The binder covers an exposed strand of LptA, a periplasmic protein of the bacterial lipopolysaccharide export system, along with the neighbouring side chains and loops.

The target, from a gammaproteobacterium: MKKLLLLMTLMLSTTSFSEDKLVSPDMPIDLVADSGSYDQLAGIAIYQGNVVLTQGVSTIWADKLSVFVKDNAAERVEATGYPVKFEYKGKEQPITGSGNRIVYHVKTEVITLSGNAVVRQGKDTVRGNQLTYNLRKEIVGGQRIKMTFLPKKK

The starting 75-residue minibinder: MKVVAEKTKDRLRLRVEVKDDDGEVVVEGEVDLEKGTIHFNAVRRGYSITAFRLPVLLDSLLEKSKEKDYFVIEV

Co-folded model of the target and the binder:
Amino acid sequence: MKKLLLLMTLMLSTTSFSEDKLVSPDMPIDLVADSGSYDQLAGIAIYQGNVVLTQGVSTIWADKLSVFVKDNAAERVEATGYPVKFEYKGKEQPITGSGNRIVYHVKTEVITLSGNAVVRQGKDTVRGNQLTYNLRKEIVGGQRIKMTFLPKKK
Amino acid sequence: MKVVAEKTKDRLRLRVEVKDDDGEVVVEGEVDLEKGTIHFNAVRRGYSITAFRLPVLLDSLLEKSKEKDYFVIEV
């Protein structure tokens, strides 16, 4: 069991938690790509070329994206690119990020961004080799993290 | 949109076209009927395919291919 997570409270939290922060596992994933495949036995969909994946208020841009399907539902999404990018549109300020790889575990709502990872919200920036963000609990972790926070303003 | 499917002559694969409301092909693909896999390419960039709907679409293609060599699915 890996215990090397830096847990920190993201000071970018909004004053209210809304349904926009819940990327429900039940929400459909809409996806655009140049090409793709699905293997029914393996439960793996692979999309390549100018990939844009949208689920609710979340968007991922990638060169390649894989969806691992179990029990007719997405279990995990893995995306790579140079860079891969994501955006989460909350009600106040969107969270954006970039890196080389994203792994999203749908049921636990945990996003891992790795490879020159950068996450921004407003004026706040978090950098690291690997950043892990729990969308449900708004908890950030990772390795070799450098954070830049500015005082909240009205 | 319509998904138009036709078995290849060897009956091992299913050729698939997705057509817009004007009848233009926007996605093309092929199903391997033995493996239960589908590959597709966007003929025009920017067309979306819902990831959760792809398993359902493949199931429908496999089911209908047992009955017909050529068929259309409305999407």
């Amino acid at each position: 069991m890996k215990k090397l997570l830096l847990l920190m409270t993201l000071m970018l939290s909004t004053t209210s938690f809304s349904e926009d922060k819940l990327v429900s596992p039940d929400m459909p994933i809409d996806l655009v790509a140049d090409s793709g495949s699905y293997d029914q036995l393996a439960g793996i969909a692979i999309y390549q070329g100018n990939v844009v994946l949208t689920q609710g208020v979340s968007t991922i841009w990638a060169d390649k994206l894989s969806v691992f399907v179990k029990d007719n539902a997405a279990e995990r999404v893995e995306a790579t690119g140079y860079p891969v990018k994501f955006e989460y549109k909350g009600k106040e300020q969107p969270i954006t990020g970039s890196g080389n790889r994203i792994v999203y575990h749908v049921k636990t709502e945990v996003i891992t961004l790795s490879g020159n990872a950068v996450v921004r919200q407003g004026k706040d920036t978090v950098r690291g080799n690997q950043l892990t963000y729990n969308l449900r609990k708004e908890i950030v972790g990772g390795q070799r993290i450098k954070m830049t926070f500015l005082p909240k303003k009205k | 949109m319509k998904v138009v499917a036709e078995k290849t002559k060897d009956r091992l694969r299913l050729r698939v076209e997705v057509k817009d409301d004007d009848g233009e092909v926007v996605v093309e693909g092929e199903v391997d009927l033995e493996k239960g896999t589908i590959h597709f390419n966007a003929v025009r960039r920017g067309y979306s395919i819902t990831a959760f709907r792809l398993p359902v679409l493949l199931d429908s293609l496999l089911e209908k291919s047992k009955e017909k060599d050529y068929f259309v699915i409305e999407v």

Binder strand 4 pairs with the target strand, with backbone hydrogen bonds running from binder G36, I38, F40 and A42 to target Q40, Y38, G36 and D34, respectively. Binder helix 1 lies against target Y38 and Y47, and the loop before it reaches target D30 and L31. All structures here are computed, and each effect reflects a prediction model's assessment of the interface rather than a measurement. Each mutant is built on the running best, initially the starting design.

## Mutant 1: Y47F+I49V+P55I

This combination is predicted to weaken binding greatly. Originally, binder Y47 grazes target V32, binder I49 pairs its backbone with target L31, and binder P55 rests on target Y38. The mutant cannot be placed reliably, so its contacts are unknown and no single substitution can be blamed.

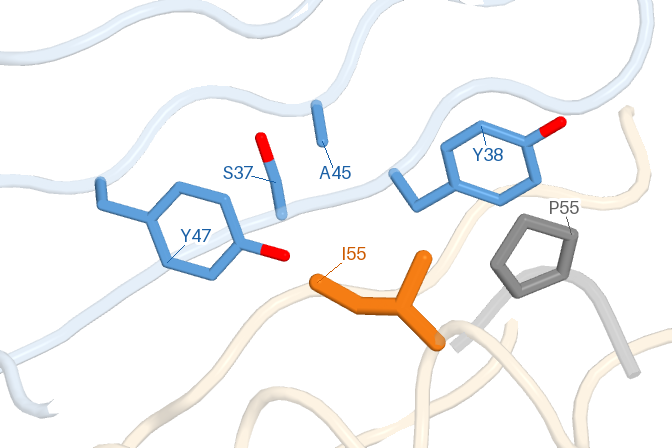
P55I overlaid on the earlier pose, with the old side chain gray, the new one orange, and target S37, Y38, A45 and Y47 blue. Throughout, dashed lines are the polar contacts of just the one model drawn; a bond that most other predictions lack is treated as absent in the text.

## Mutant 2: F40Y+A42E+P55D

Computed binding drops sharply. In the running best, binder F40 lies against target G36 and Y47, binder A42 against target D34, and binder P55 against target Y38. No dependable pose emerges for the mutant. A glutamate beside an aspartate could cause repulsion, and the other substitutions may bury polar groups.

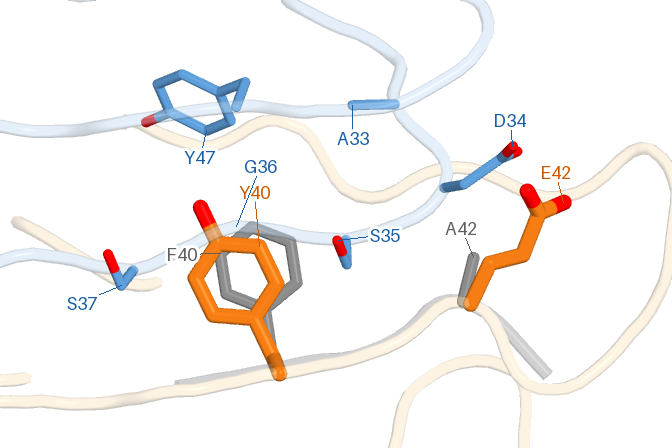
F40Y and A42E overlaid on the earlier pose, near target D34, G36 and Y47.

## Mutant 3: H39R+F40Y+A42F

These substitutions are predicted to destabilize the complex. All three enlarge strand residues, which previously touched target S37, G36, Y47 and D34. Crowding along the paired strands is plausible, but the mutant's placement is too uncertain to show it.

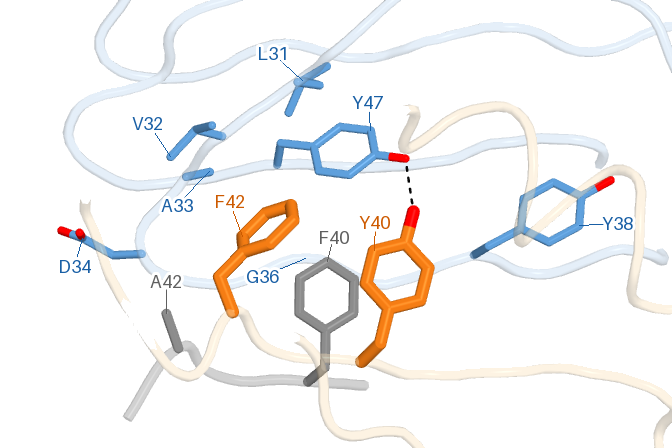
F40Y and A42F with target residues including D34, G36, Y38 and Y47.

## Mutant 4: G36Y+I49W+F52W

Computed binding stays about level, and the starting design remains the running best. Binder Y36 keeps the backbone bond to target Q40 and adds packing on target L41. However, the binder shifts: its W49 loses the pairing with target L31, and its W52 only brushes target I29 and L31, where phenylalanine packed against target I29 and A74. Gains and losses may cancel.

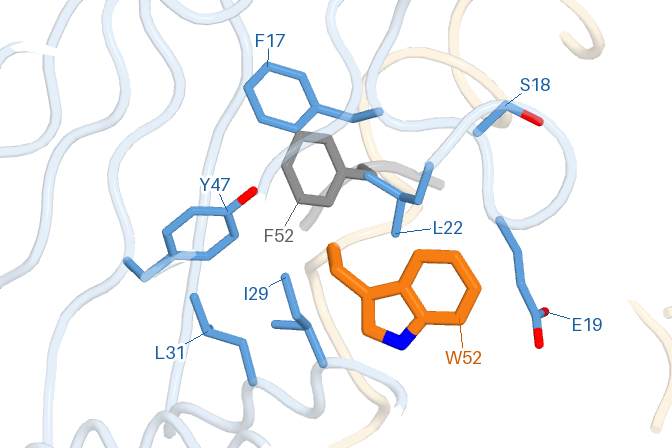
F52W with the old binder overlaid on the new pose, near target residues including I29, L31 and Y47.

## Mutant 5: G36R

This substitution is predicted to strengthen binding greatly. Glycine offers only a backbone hydrogen bond to target Q40. Arginine retains it, adds another hydrogen bond to that residue, and lies against target Q40 and L41. Its long aliphatic stem and polar tip seem well suited to a leucine beside a glutamine. G36R is carried forward.

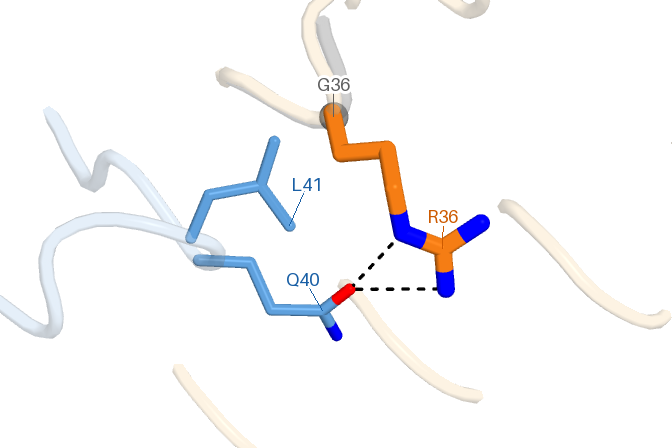
G36R beside target Q40 and L41.

## Mutant 6: K35L+L54E+L62F

Computed binding goes down. Binder L54 covered target Y38 and Y47, whereas glutamate holds no lasting contact. Binder position 35 stays peripheral, and position 62 loses its faint touch on target Q40. The pose shifts, with binder S48 trading packing on target V32 for a hydrogen bond to the target L31 backbone, and binder I49 meeting target Y47. Lost hydrophobic cover is a likely cause, though L54E is not tested alone.

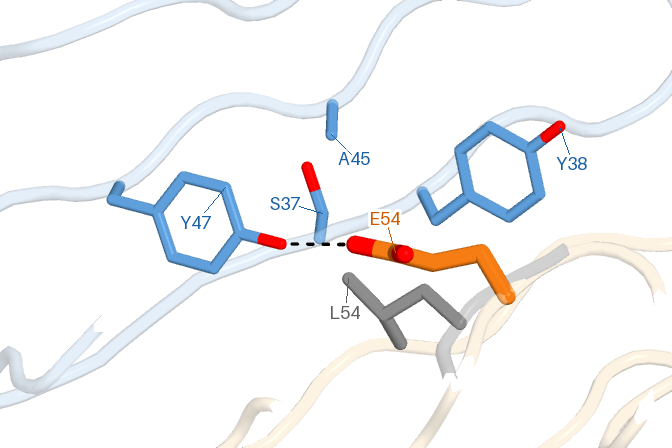
L54E with target S37, Y38, A45 and Y47.

## Mutant 7: L58M

Methionine here is predicted to stabilize the complex. It preserves leucine's contact with target Y38 and also reaches target Q40, while binder F40 picks up target S37. The flexible, unbranched side chain probably follows this surface more closely. L58M joins G36R in the running best.

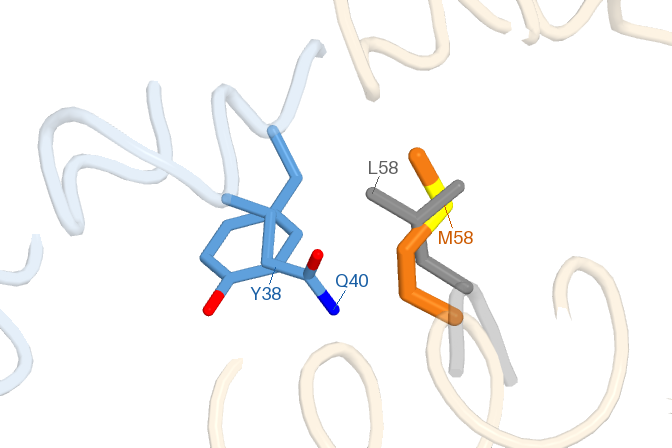
L58M next to target Y38 and Q40.

## Mutant 8: I49W

Computed binding falls steeply. In the running best, the backbone of binder I49 hydrogen-bonds to target Y47; with tryptophan, no trustworthy pose is found. The large ring may disturb the loop. Mutant 4 carried it without a net loss, so its cost may depend on the other residues present or have been offset there.

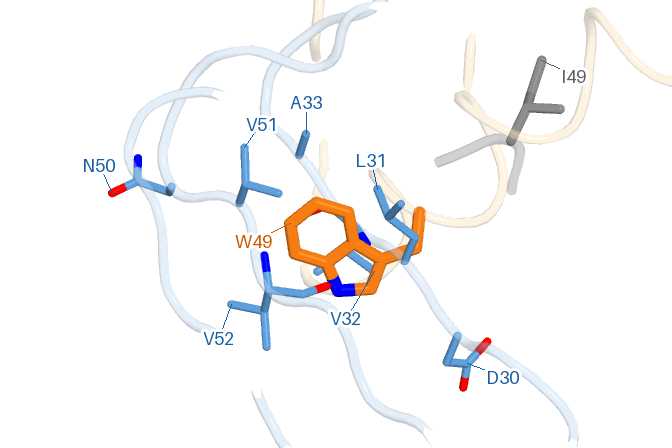
I49W overlaid on the earlier pose, near target D30, L31, V32 and A33.

## Mutant 9: I38V

This small trim is predicted to weaken binding substantially. Valine, like isoleucine, pairs with the backbone of target Y38 and packs against that residue, although binder F40 loses contact with target S37. The contacts do not explain so large an effect; isoleucine's extra carbon may help seat the strand.

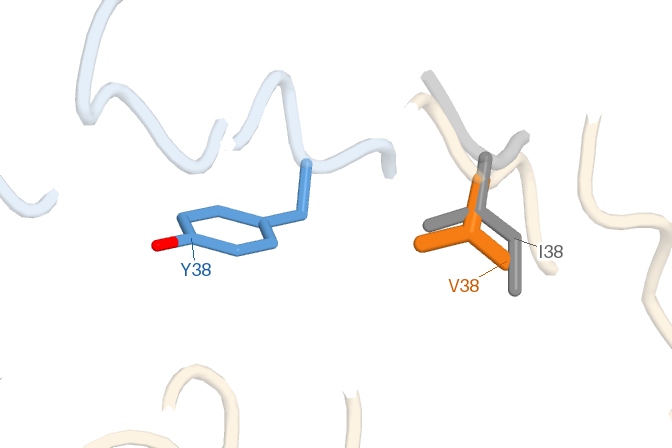
I38V beside target Y38.

## Mutant 10: P55L

Leucine is predicted to destabilize the complex severely. Binder P55 nestles among target Y38, V69 and N72 in the running best, and the mutant has no reliable placement. Proline's compact ring may fit this spot or shape the helix. That would also agree with mutants 1 and 2, which replaced it alongside other changes.

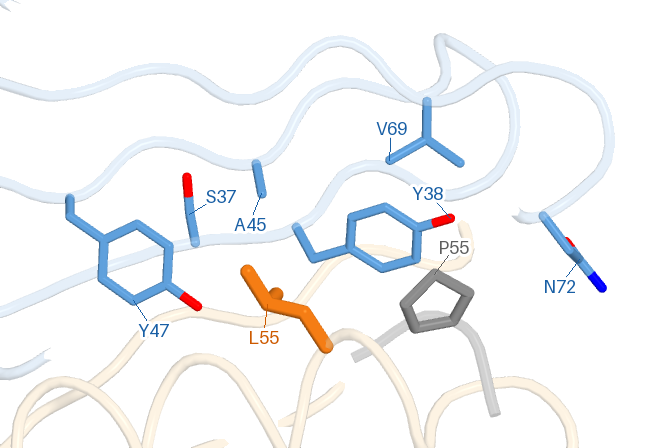
P55L overlaid on the earlier pose, among target Y38, Y47, V69 and N72.

## Mutant 11: N41E+T50Q+F52E

Computed binding goes up. Binder N41 and T50 only skimmed the target. Now binder E41 rests on target S35, and binder Q50 lies against target D30 and L31, hydrogen-bonding to the latter's backbone. Binder E52 gives up phenylalanine's contact with target I29 but touches target A73 and A74 and bonds to the A74 backbone. Binder R36 loses its packing on target Q40.

Polar side chains appear to suit these exposed backbone groups, though the credit cannot be divided. All three substitutions enter the running best.

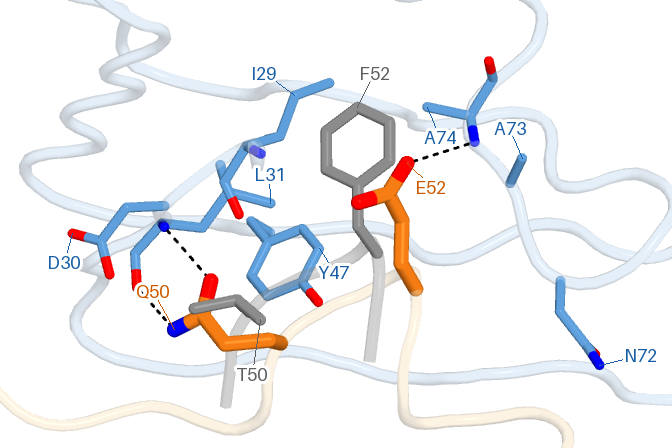
F52E and T50Q with target residues including D30, L31, A73 and A74.

## Mutant 12: A51D

Aspartate is predicted to weaken binding markedly. Binder A51 tucks against target Y47 and V67, with its backbone bonded to the tyrosine. Aspartate instead touches target L31 and V67. The hydrogen bonds from binder I49 and Q50 also disappear, and new packing elsewhere, such as binder E52 on target P28, does not compensate. This largely hydrophobic spot probably accommodates a larger, charged group poorly.

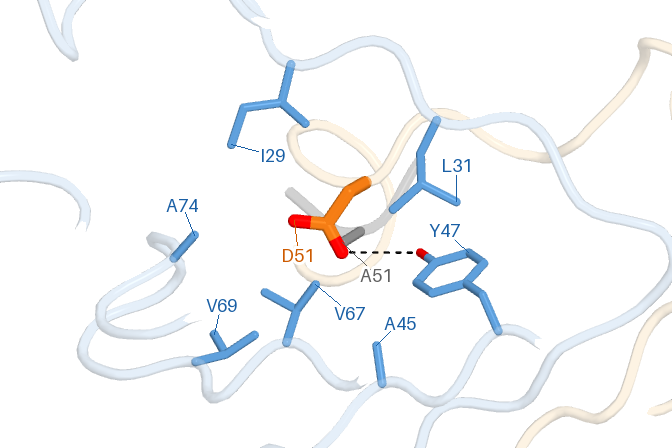
A51D among target residues including L31, Y47 and V67.

## Mutant 13: R36H+I49K+R53T

Computed binding goes down by a wide margin. Binder H36 keeps arginine's contacts with target Q40 and L41, and binder position 53 has no persistent contact either way. Binder K49 forms a salt bridge with target D30 in place of the backbone bond to target Y47.

The binder shifts and gains some strand packing, but its Q50 loses hold of target D30 and L31, and its E52 approaches the like-charged target D30. A new salt bridge may thus be outweighed by the rearrangement around it.

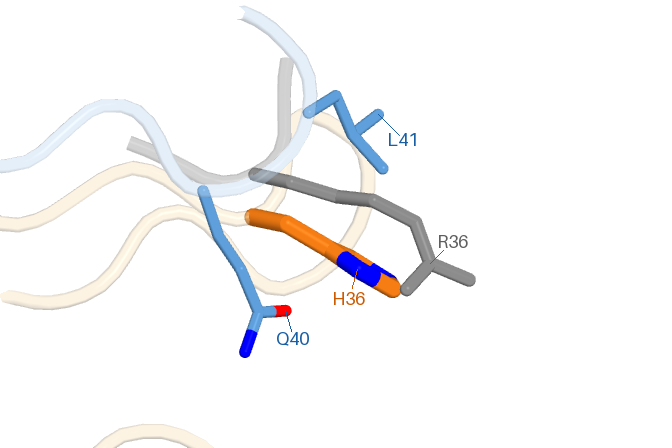
R36H beside target Q40 and L41.

## Mutant 14: Q50H

Histidine is predicted to destabilize the complex. It touches and hydrogen-bonds to target D30, but lacks glutamine's packing on target L31 and its bond to that backbone. This suggests that reaching target L31 is the more valuable interaction.

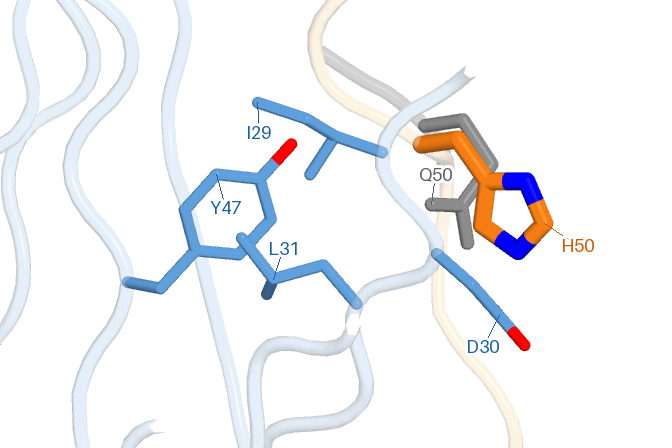
Q50H with target I29, D30, L31 and Y47.

## Mutant 15: I38R

Computed binding plunges. Binder I38 provides both backbone pairing and packing with target Y38, while the arginine mutant cannot be positioned with confidence. Since both a smaller hydrophobic residue and a long charged one fare poorly, the site seems to favor isoleucine's particular size and shape.

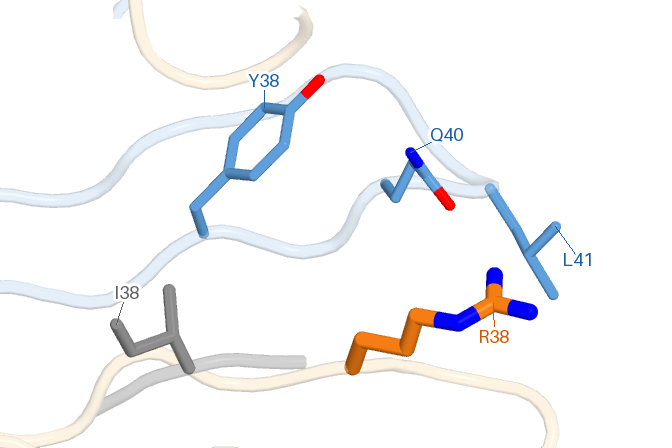
I38R overlaid on the earlier pose, near target Y38, Q40 and L41.

## Mutant 16: K35L

Predicted binding is essentially unchanged, and the substitution is not kept. Lysine and leucine alike merely graze target L41 from a binder loop. This hints that the loss in mutant 6 came from its other substitutions, although the background differs.

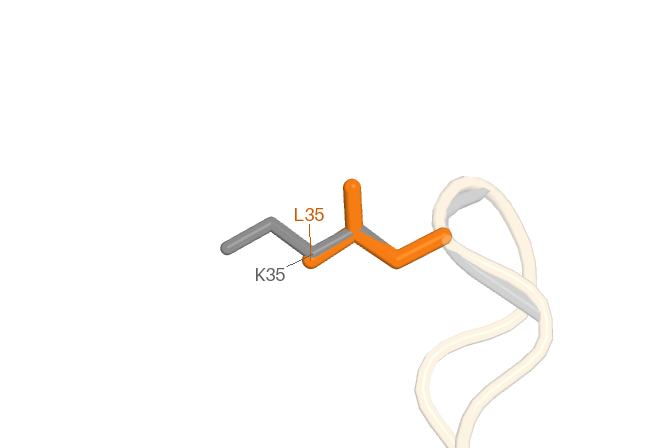
K35L with the old binder overlaid on the new pose and no target residue near enough to draw.

## What the predictions favor

The best design overall is mutant 11, which carries G36R+N41E+T50Q+F52E+L58M. Its interface is modelled with confidence, and its computed binding is far stronger than that of the starting design.

Its sequence: MKVVAEKTKDRLRLRVEVKDDDGEVVVEGEVDLEKRTIHFEAVRRGYSIQAERLPVLMDSLLEKSKEKDYFVIEV

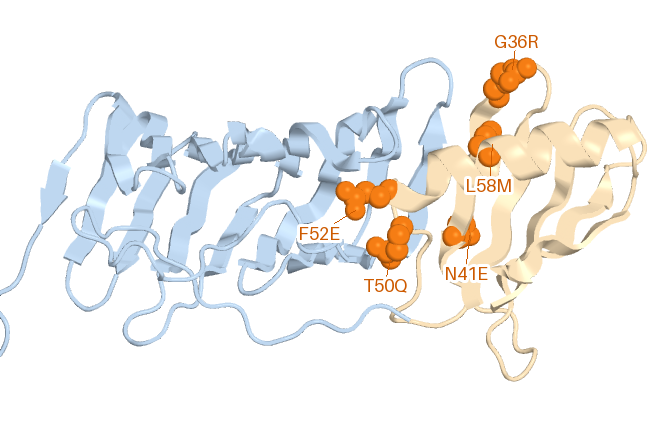
The whole final complex, with the target pale blue, the binder pale orange and the side chains that differ from the start as orange spheres.

The predictions favor a binder strand paired with the target through binder positions 36, 38, 40 and 42. Arginine at 36 gives the clearest single gain, engaging target Q40 and L41. Isoleucine is preferred at binder 38, while F40 and A42 are best retained on the evidence of combined substitutions.

Over target Y38 and Y47, the predictions favor closely fitting nonpolar helix residues: a small A51, then L54, a compact P55 and a flexible M58. At the margins they favor polar side chains, with binder Q50 and E52 reaching the backbone of target L31 and A74, and binder E41 meeting target S35, a set whose benefit is seen jointly.

The changes to avoid in the binder are negative charge at 51 and probably 54, replacement of I38 or P55, and loop substitutions that sacrifice the hydrogen bonds to target Y47 or L31.